Scientist: The target is a DUF416 domain-containing protein from Streptococcus: MEKYEEKIKKELENLTNTQRLLFGACCIDRILHLIAGFDYFLEENHIKRITKEPYLSLCTDWLDSIFLYINMNKDISSDEIEKTLNTLNKIIPDTEEFPDNVVIFTQNSMIGLSYLYEFINKNELIFITNCSDKVIETIDVMYYETDYERLDIHYEEDYKIQFNCIEMIKAGKDITELRKYNQLTRVNNKP

The starting design is a 65-residue minibinder: MSEREKRIYAMYAAMYLIFTNERAREAFAEAMGGSTEHVDPDEALLEMSREELEELLEELKEAAR

Co-folded model of the target and the binder:
Amino acid sequence: MEKYEEKIKKELENLTNTQRLLFGACCIDRILHLIAGFDYFLEENHIKRITKEPYLSLCTDWLDSIFLYINMNKDISSDEIEKTLNTLNKIIPDTEEFPDNVVIFTQNSMIGLSYLYEFINKNELIFITNCSDKVIETIDVMYYETDYERLDIHYEEDYKIQFNCIEMIKAGKDITELRKYNQLTRVNNKP
Amino acid sequence: MSEREKRIYAMYAAMYLIFTNERAREAFAEAMGGSTEHVDPDEALLEMSREELEELLEELKEAAR
């Protein structure tokens, strides 16, 4: 675990800030879908969201905006960043209020998304390594009770996916190809 | 929600039910043929259209009630 974290950090140190943001966005792209379970939980229990939109839809739009920004299709103003971060701060669920693991998956995704928007302003590498950490934390929660004996294997497999993502970014793969890889390598729990 | 988002929601809400609810898991197994051992939900759901996923989700929700 610590060996892989240091190797990820060293690889990211050799990237441009745009490439670092792309790596972080790819990490979050592999866990964001898990918000769907939280939206389902809220709807089935008649719990109102803070926003009118489903959280999956809202967060998907925010992540899509990051990819459009990286591809230079769309700019993101300081006001848009501040508004997004303020809304994320309000909607990130508290595990004490909702004790189901789906809440932790949602927290990790939303916190990771917050790190991406912070990185646009601050360009601090820690925000990107924190995105990598949120993926690993999601894997930990997903497998700790259900497949503990192979937990280290699950971490290693995900770090391999992350290193491959870095190699694809270094090779100049376009965003369409990267997002297809993210879709194929989504963190999917096994019953 | 966009068509892509509707598909993602249907797929991963179904996955959540299959993971967390035994009756939903049983309904899923029956929808996949009942006799299929080791059906991987990831693989099965990836091949479905949005409409098929939405129909499956409704079946799982009904089973879970």
């Amino acid at each position: 675990m610590e060996k892989y974290e240091e190797k990820i950090k060293k690889e990211l140190e050799n990237l441009t800030n745009t490439q670092r943001l792309l790596f972080g966005a790819c990490c979050i792209d592999r866990i964001l879908h898990l918000i769907a379970g939280f939206d389902y939980f809220l709807e089935e229990n008649h719990i109102k969201r803070i926003t009118k939109e489903p959280y999956l839809s809202l967060c998907t739009d925010w992540l899509d905006s990051i990819f459009l920004y990286i591809n230079m299709n769309k700019d993101i103003s300081s006001d848009e960043i501040e508004k997004t971060l303020n809304t994320l701060n309000k909607i990130i669920p508290d595990t004490e209020e909702f004790p189901d693991n789906v809440v932790i998956f949602t927290q990790n995704s939303m916190i990771g998304l917050s790190y991406l928007y912070e990185f646009i302003n601050k360009n601090e590498l820690i925000f990107i390594t924190n995105c990598s950490d949120k993926v690993i934390e999601t894997i930990d929660v997903m497998y700790y009770e259900t497949d503990y004996e192979r937990l280290d294997i699950h971490y290693e497999e995900d770090y391999k996916i992350q290193f491959n993502c870095i190699e694809m970014i270094k090779a100049g793969k376009d965003i369409t190809e990267l997002r297809k890889y993210n879709q194929l390598t989504r963190v999917n729990n096994k019953p | 929600m966009s068509e892509r988002e509707k598909r993602i929601y249907a797929m991963y809400a179904a996955m959540y039910l299959i993971f967390t609810n035994e009756r939903a898991r049983e309904a899923f197994a029956e929808a996949m043929g009942g006799s299929t051992e080791h059906v991987d939900p990831d693989e099965a759901l990836l091949e479905m259209s949005r409409e098929e996923l939405e129909e499956l989700l409704e079946e799982l929700k009904e089973a879970a009630r």

Where does it sit?

Colleague: Mainly through its first helix, it lies against target helices bearing His33, Tyr40, Leu56 and Asp64, and a loop from Arg186 to Pro191. All structures and outcomes here are computed predictions, with nothing measured in an assay. Each variant is compared with the parent sequence, the best design so far.

Scientist: What about Tyr9→Val, Tyr12→Arg and Ala63→Val together?

Colleague: Binder Tyr9 touches target Ala36, Asp39 and Tyr40 and hydrogen-bonds to Glu43. Binder Tyr12 meets target His33 and Arg186, while Ala63 has no steady partner. The variant is predicted to bind far more weakly, with no reliable placement. Losing both rings may be responsible, but no mutation is isolated.

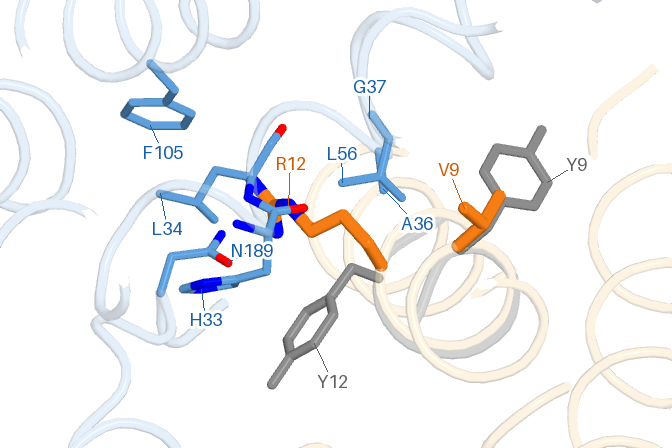
Tyr12→Arg and Tyr9→Val, overlaid on the parent pose near target His33, Ala36 and Leu56, with old side chains gray, new ones orange and target residues blue. Only one of the repeated predictions is pictured each time, with dashes for its possible hydrogen bonds; the text counts only contacts that most of the models share.

Scientist: And Met15→Glu, in the first helix?

Colleague: Methionine only grazes target Asn189. Predicted binding is tighter, making this the parent sequence. Glutamate forms a salt bridge with target Arg186, the likely benefit, and binder Tyr12 gains a hydrogen bond to target Gln183.

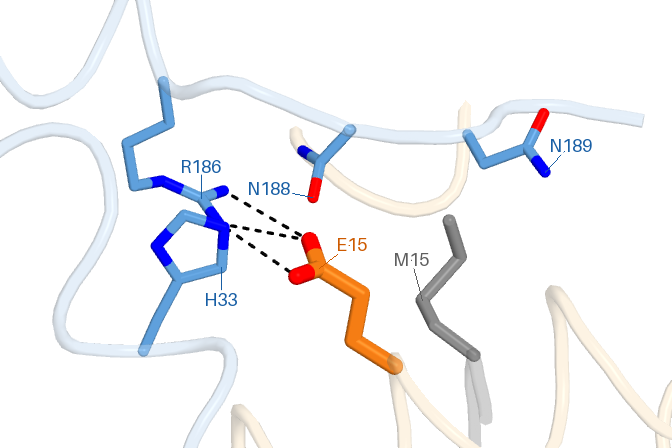
Met15→Glu beside target Arg186 and Asn189.

Scientist: What does Phe19→Tyr do?

Colleague: Phenylalanine rests against target Asn188, Lys190 and Pro191. Predicted binding is about the same, so the parent stays. Tyrosine covers much the same loop, and its hydroxyl apparently adds little.

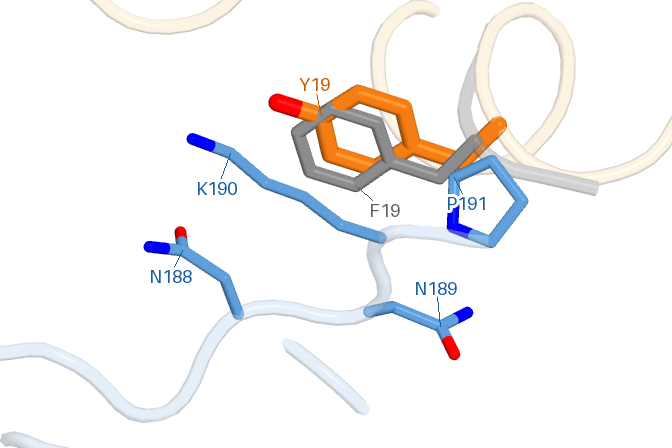
Phe19→Tyr against target Asn188 through Pro191.

Scientist: How about Leu46→Lys, in the third helix?

Colleague: Leucine leans on target Gln183. The variant is predicted to bind much more weakly. Lysine hardly reaches Gln183, and its charge may be unwelcome near the target's arginines.

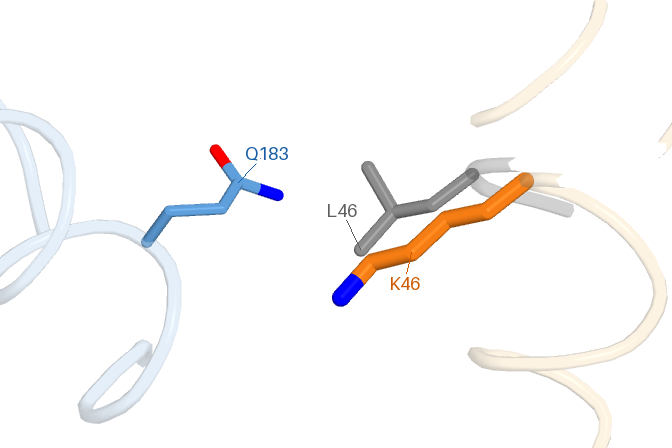
Leu46→Lys beside target Gln183.

Scientist: Suppose we combine Tyr9→Leu, Glu15→Ala and Arg25→Tyr?

Colleague: Tyr9 contacts target Asp39, Glu43 and Pro54, Glu15 pairs with target Arg186, and Arg25, in the second helix, touches target Pro191. Far weaker binding is predicted, and no dependable pose emerges. Removing a ring and a salt bridge together could explain it.

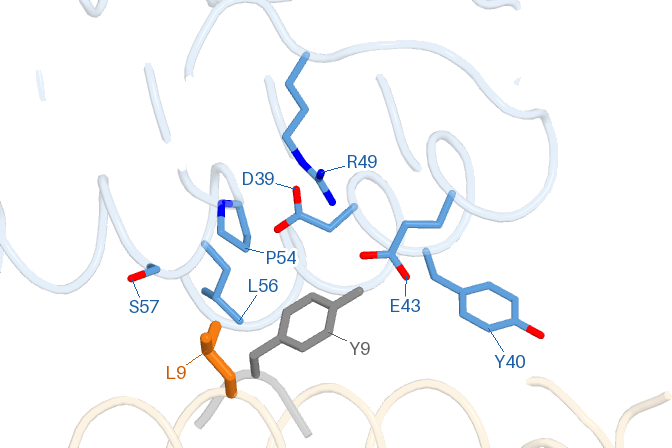
Tyr9→Leu near target Asp39, Glu43 and Pro54.

Scientist: And Glu15→Ser alone?

Colleague: Starting from that same salt bridge with target Arg186, predicted binding becomes far weaker, and the binder's position is uncertain. Methionine held a pose without the bridge, so serine's shortness or low helix propensity may matter too.

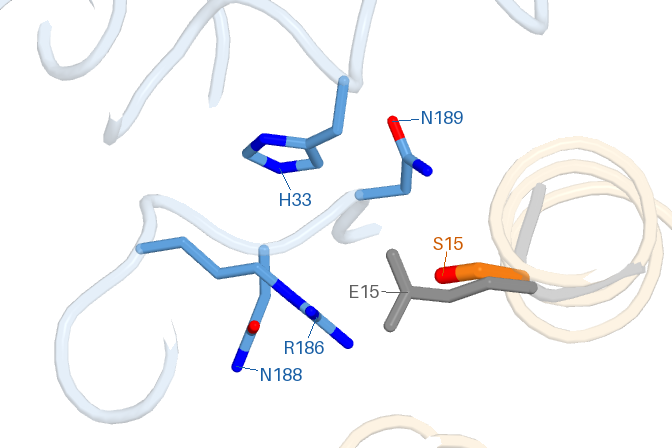
Glu15→Ser near target His33 and Arg186.

Scientist: What happens with Ala13→Ser?

Colleague: Alanine just brushes target Ala36. This variant is predicted to bind more tightly and becomes the parent sequence. Serine brushes Ala36 too, so the contacts don't explain the gain.

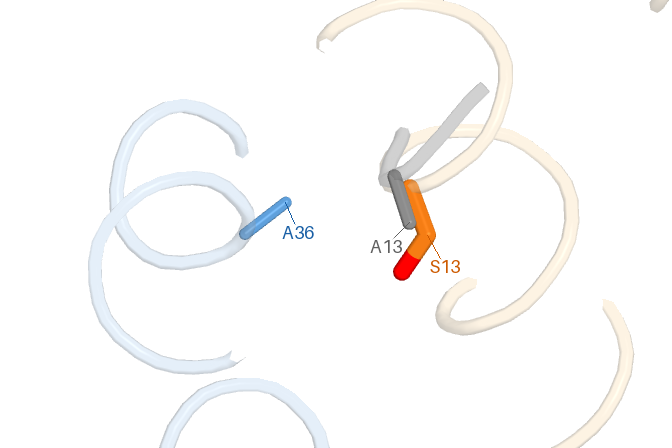
Ala13→Ser beside target Ala36.

Scientist: What about Glu5→His, early in the first helix?

Colleague: Glutamate sits near target Asp61, another negative charge. Predicted binding hardly moves, and the mutation isn't kept. Histidine contacts target Thr60 and Asp61, so relieving the repulsion seems insufficient by itself.

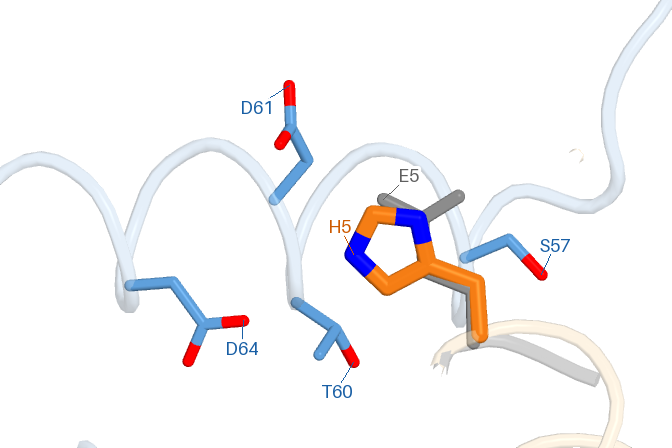
Glu5→His near target Thr60 and Asp61.

Scientist: And Phe19→Tyr with Ser13 in place?

Colleague: Phenylalanine now spans target Asn188 through Pro191. The variant is predicted to bind about as well as the parent, which stays. Tyrosine retains all but Asn188, suggesting that either ring suits this loop.

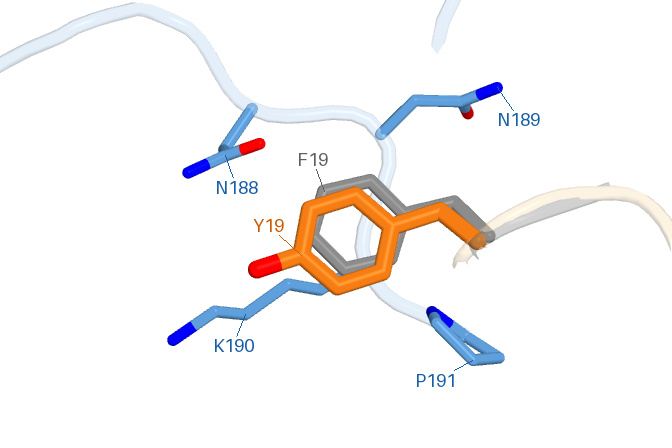
Phe19→Tyr near target Asn189, Lys190 and Pro191.

Scientist: How do Tyr9→Lys, Tyr12→Leu and Asp42→Phe fare?

Colleague: Both tyrosines touch target Leu56 and make hydrogen bonds, while Asp42, in the binder's third helix, pairs with target Arg186 and Lys190. The prediction is for much weaker binding, without a trustworthy pose. Aromatic packing and charge pairing are probably both disrupted, though their shares are unknown.

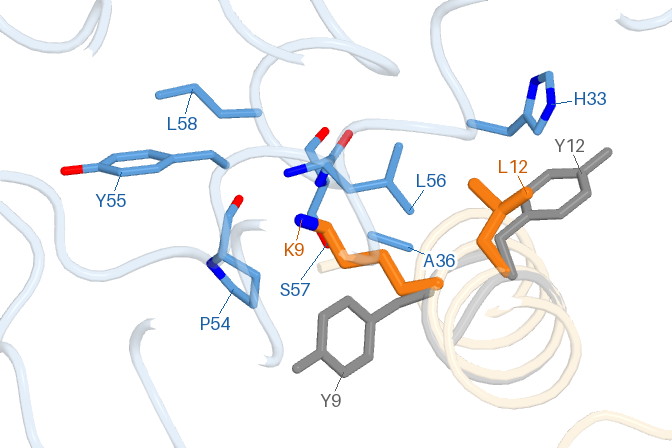
Tyr12→Leu and Tyr9→Lys, overlaid on the parent pose near target His33, Pro54 and Leu56.

Scientist: What about Tyr16→His?

Colleague: Tyrosine lies against target Gly37, Tyr40 and Val102. Predicted binding is essentially unchanged, so tyrosine stays. Histidine loses Val102 but keeps the others, so a smaller ring appears adequate.

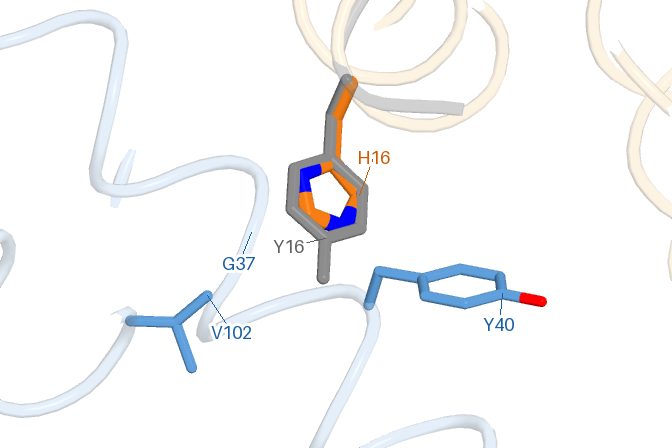
Tyr16→His near target Gly37, Tyr40 and Val102.

Scientist: And Glu5→Leu, Arg25→Tyr and Lys61→Leu together?

Colleague: Glu5 is still near target Asp61, Arg25 skims target Pro191, and Lys61, in the fourth helix, forms a salt bridge with target Glu43. The variant is predicted to bind more tightly, and all three mutations enter the parent sequence. Leu5 meets target Thr60 and Asp61, Leu61 rests on target Tyr40, and Tyr25 has no lasting contact. Added nonpolar packing may help, but histidine made similar contacts at position 5 without benefit, and no single mutation can be credited.

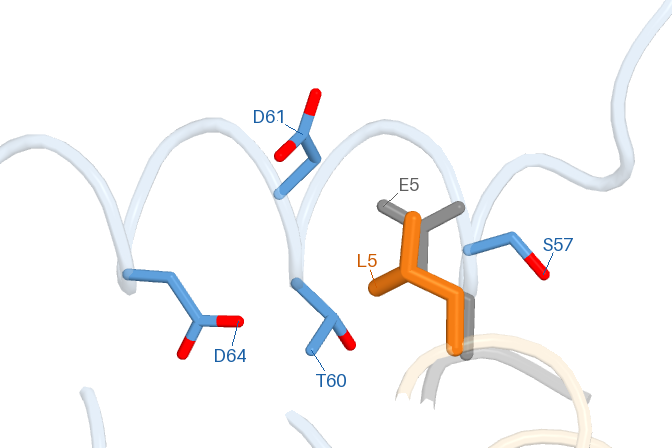
Glu5→Leu near target Thr60 and Asp61.

Scientist: What does Leu17→Met do?

Colleague: Leucine sits against target Tyr40. Weaker binding is predicted, so leucine stays. Methionine still touches Tyr40, leaving the loss unexplained by contacts, though its greater flexibility may carry a cost.

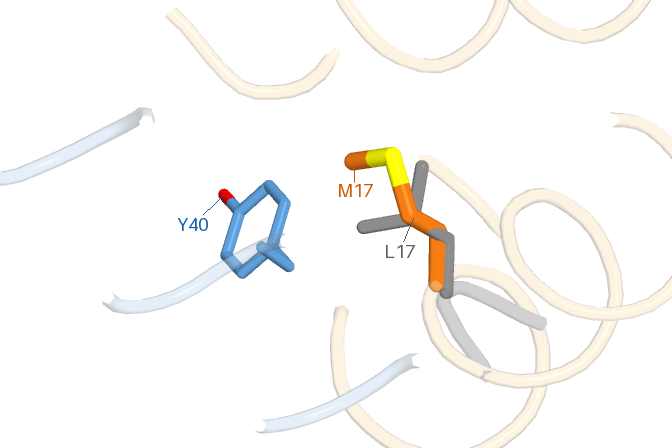
Leu17→Met against target Tyr40.

Scientist: How about Arg4→Phe?

Colleague: Arginine forms a salt bridge with target Asp64, while lying near the like-charged target Arg179. This variant is predicted to bind far more weakly. Phenylalanine only grazes target Thr60 and Asp64, suggesting that the bridge outweighs any repulsion.

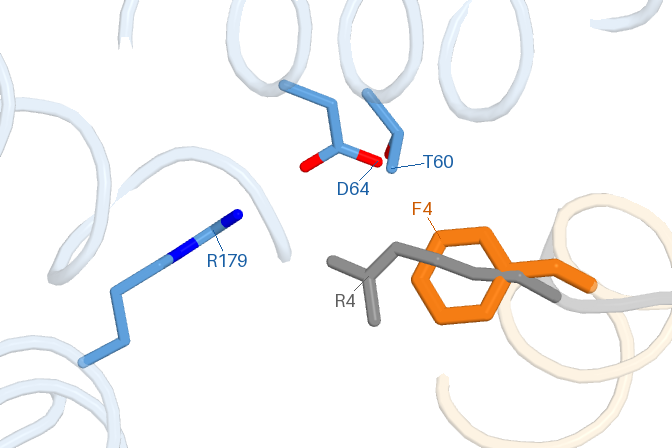
Arg4→Phe near target Thr60, Asp64 and Arg179.

Scientist: And Tyr12→Ala?

Colleague: Tyrosine touches target His33, Leu56 and Arg186 and hydrogen-bonds to Gln183. Predicted binding weakens. Alanine retains only His33, probably because a methyl group cannot span that space.

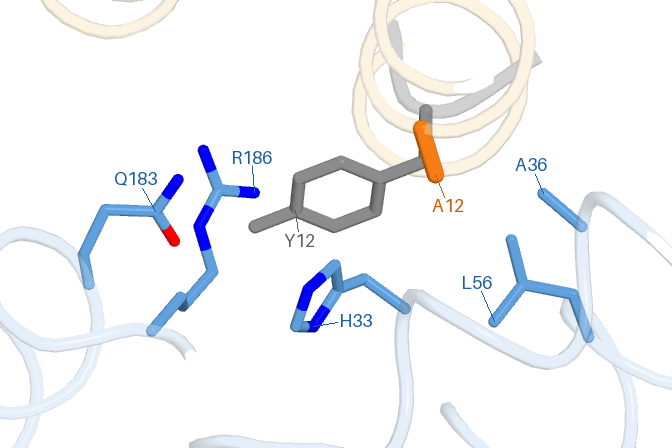
Tyr12→Ala among target His33, Leu56, Gln183 and Arg186.

Scientist: What about Tyr9→Phe, Phe19→Leu and Asp40→Gln?

Colleague: Tyr9 contacts target Asp39, Pro54 and Leu56, Phe19 covers target Lys190 and Pro191, and Asp40, in a binder loop, pairs with that lysine. The combination is predicted to bind more weakly. Phe9 keeps its contacts, but Leu19 merely brushes target Asn188, Gln40 has no steady partner, and binder Asp42 loses its bridge to target Arg186. A looser hold on the target loop is the likely cause.

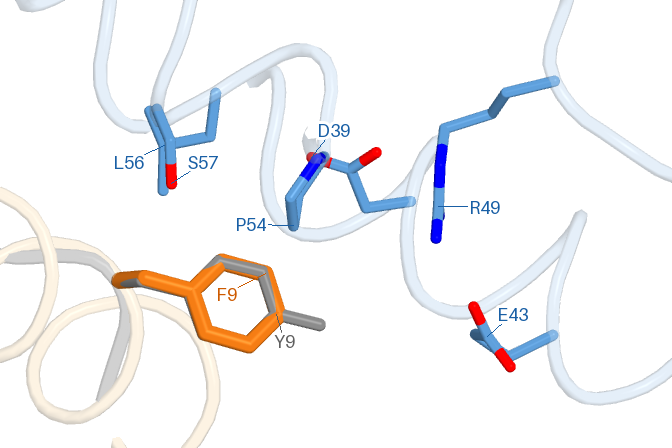
Tyr9→Phe near target Asp39, Pro54 and Leu56.

Scientist: And Glu15→Phe, Tyr16→Arg and Phe19→Arg?

Colleague: The old residues meet target Arg186, the patch around Tyr40, and Lys190 with Pro191, respectively. Predicted binding is much weaker, and the binder has no convincing placement. Removing an acid and adding arginines near a positive loop may be the trouble, though both original rings go too.

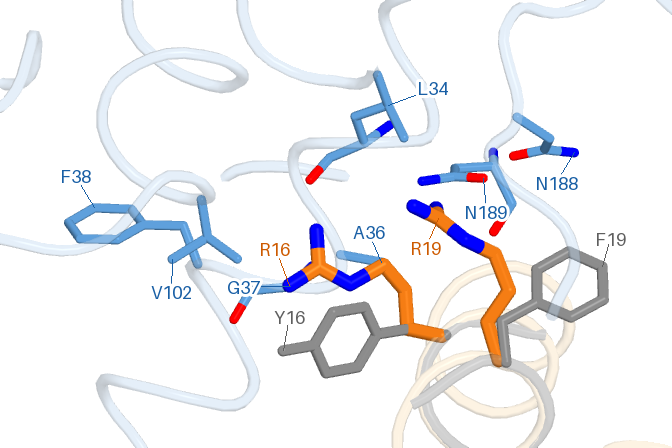
Tyr16→Arg and Phe19→Arg, overlaid on the parent pose near target Gly37, Val102 and Asn189.

Scientist: Which design comes out best?

Colleague: The one carrying Glu5→Leu, Ala13→Ser, Met15→Glu, Arg25→Tyr and Lys61→Leu. It is predicted to bind far more tightly than the start, with a confidently modelled interface.

Its sequence is: MSERLKRIYAMYSAEYLIFTNERAYEAFAEAMGGSTEHVDPDEALLEMSREELEELLEELLEAAR

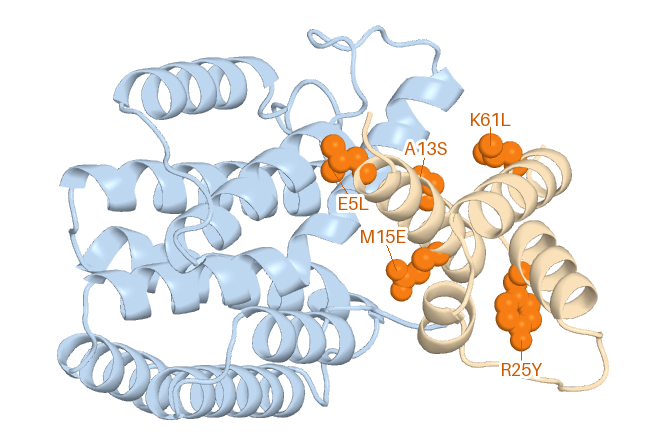
The final complex, with the target pale blue, the binder pale orange and side chains that differ from the start as orange spheres.

Scientist: So what does this target want from a binder?

Colleague: The predictions favor a helix of packing side chains flanked by complementary charges. Binder Arg4 pairs with target Asp64, and Glu15 with target Arg186. Binder Asp40 and Asp42 also meet the positive loop, though neither is changed alone.

They favor tyrosine at binder position 12, reaching target Leu56 and Gln183, and probably a ring at 9. Position 16 accepts tyrosine or histidine, and 19 phenylalanine or tyrosine. Leucine suits 17, against target Tyr40, and 46, against target Gln183. Serine is favored at 13 for unclear reasons, while Leu5, Tyr25 and Leu61 are supported only as a set.

The predictions argue against losing the salt bridges at 4 and 15, shrinking 12, putting methionine at 17 or lysine at 46, and replacing several interface rings with non-aromatic side chains.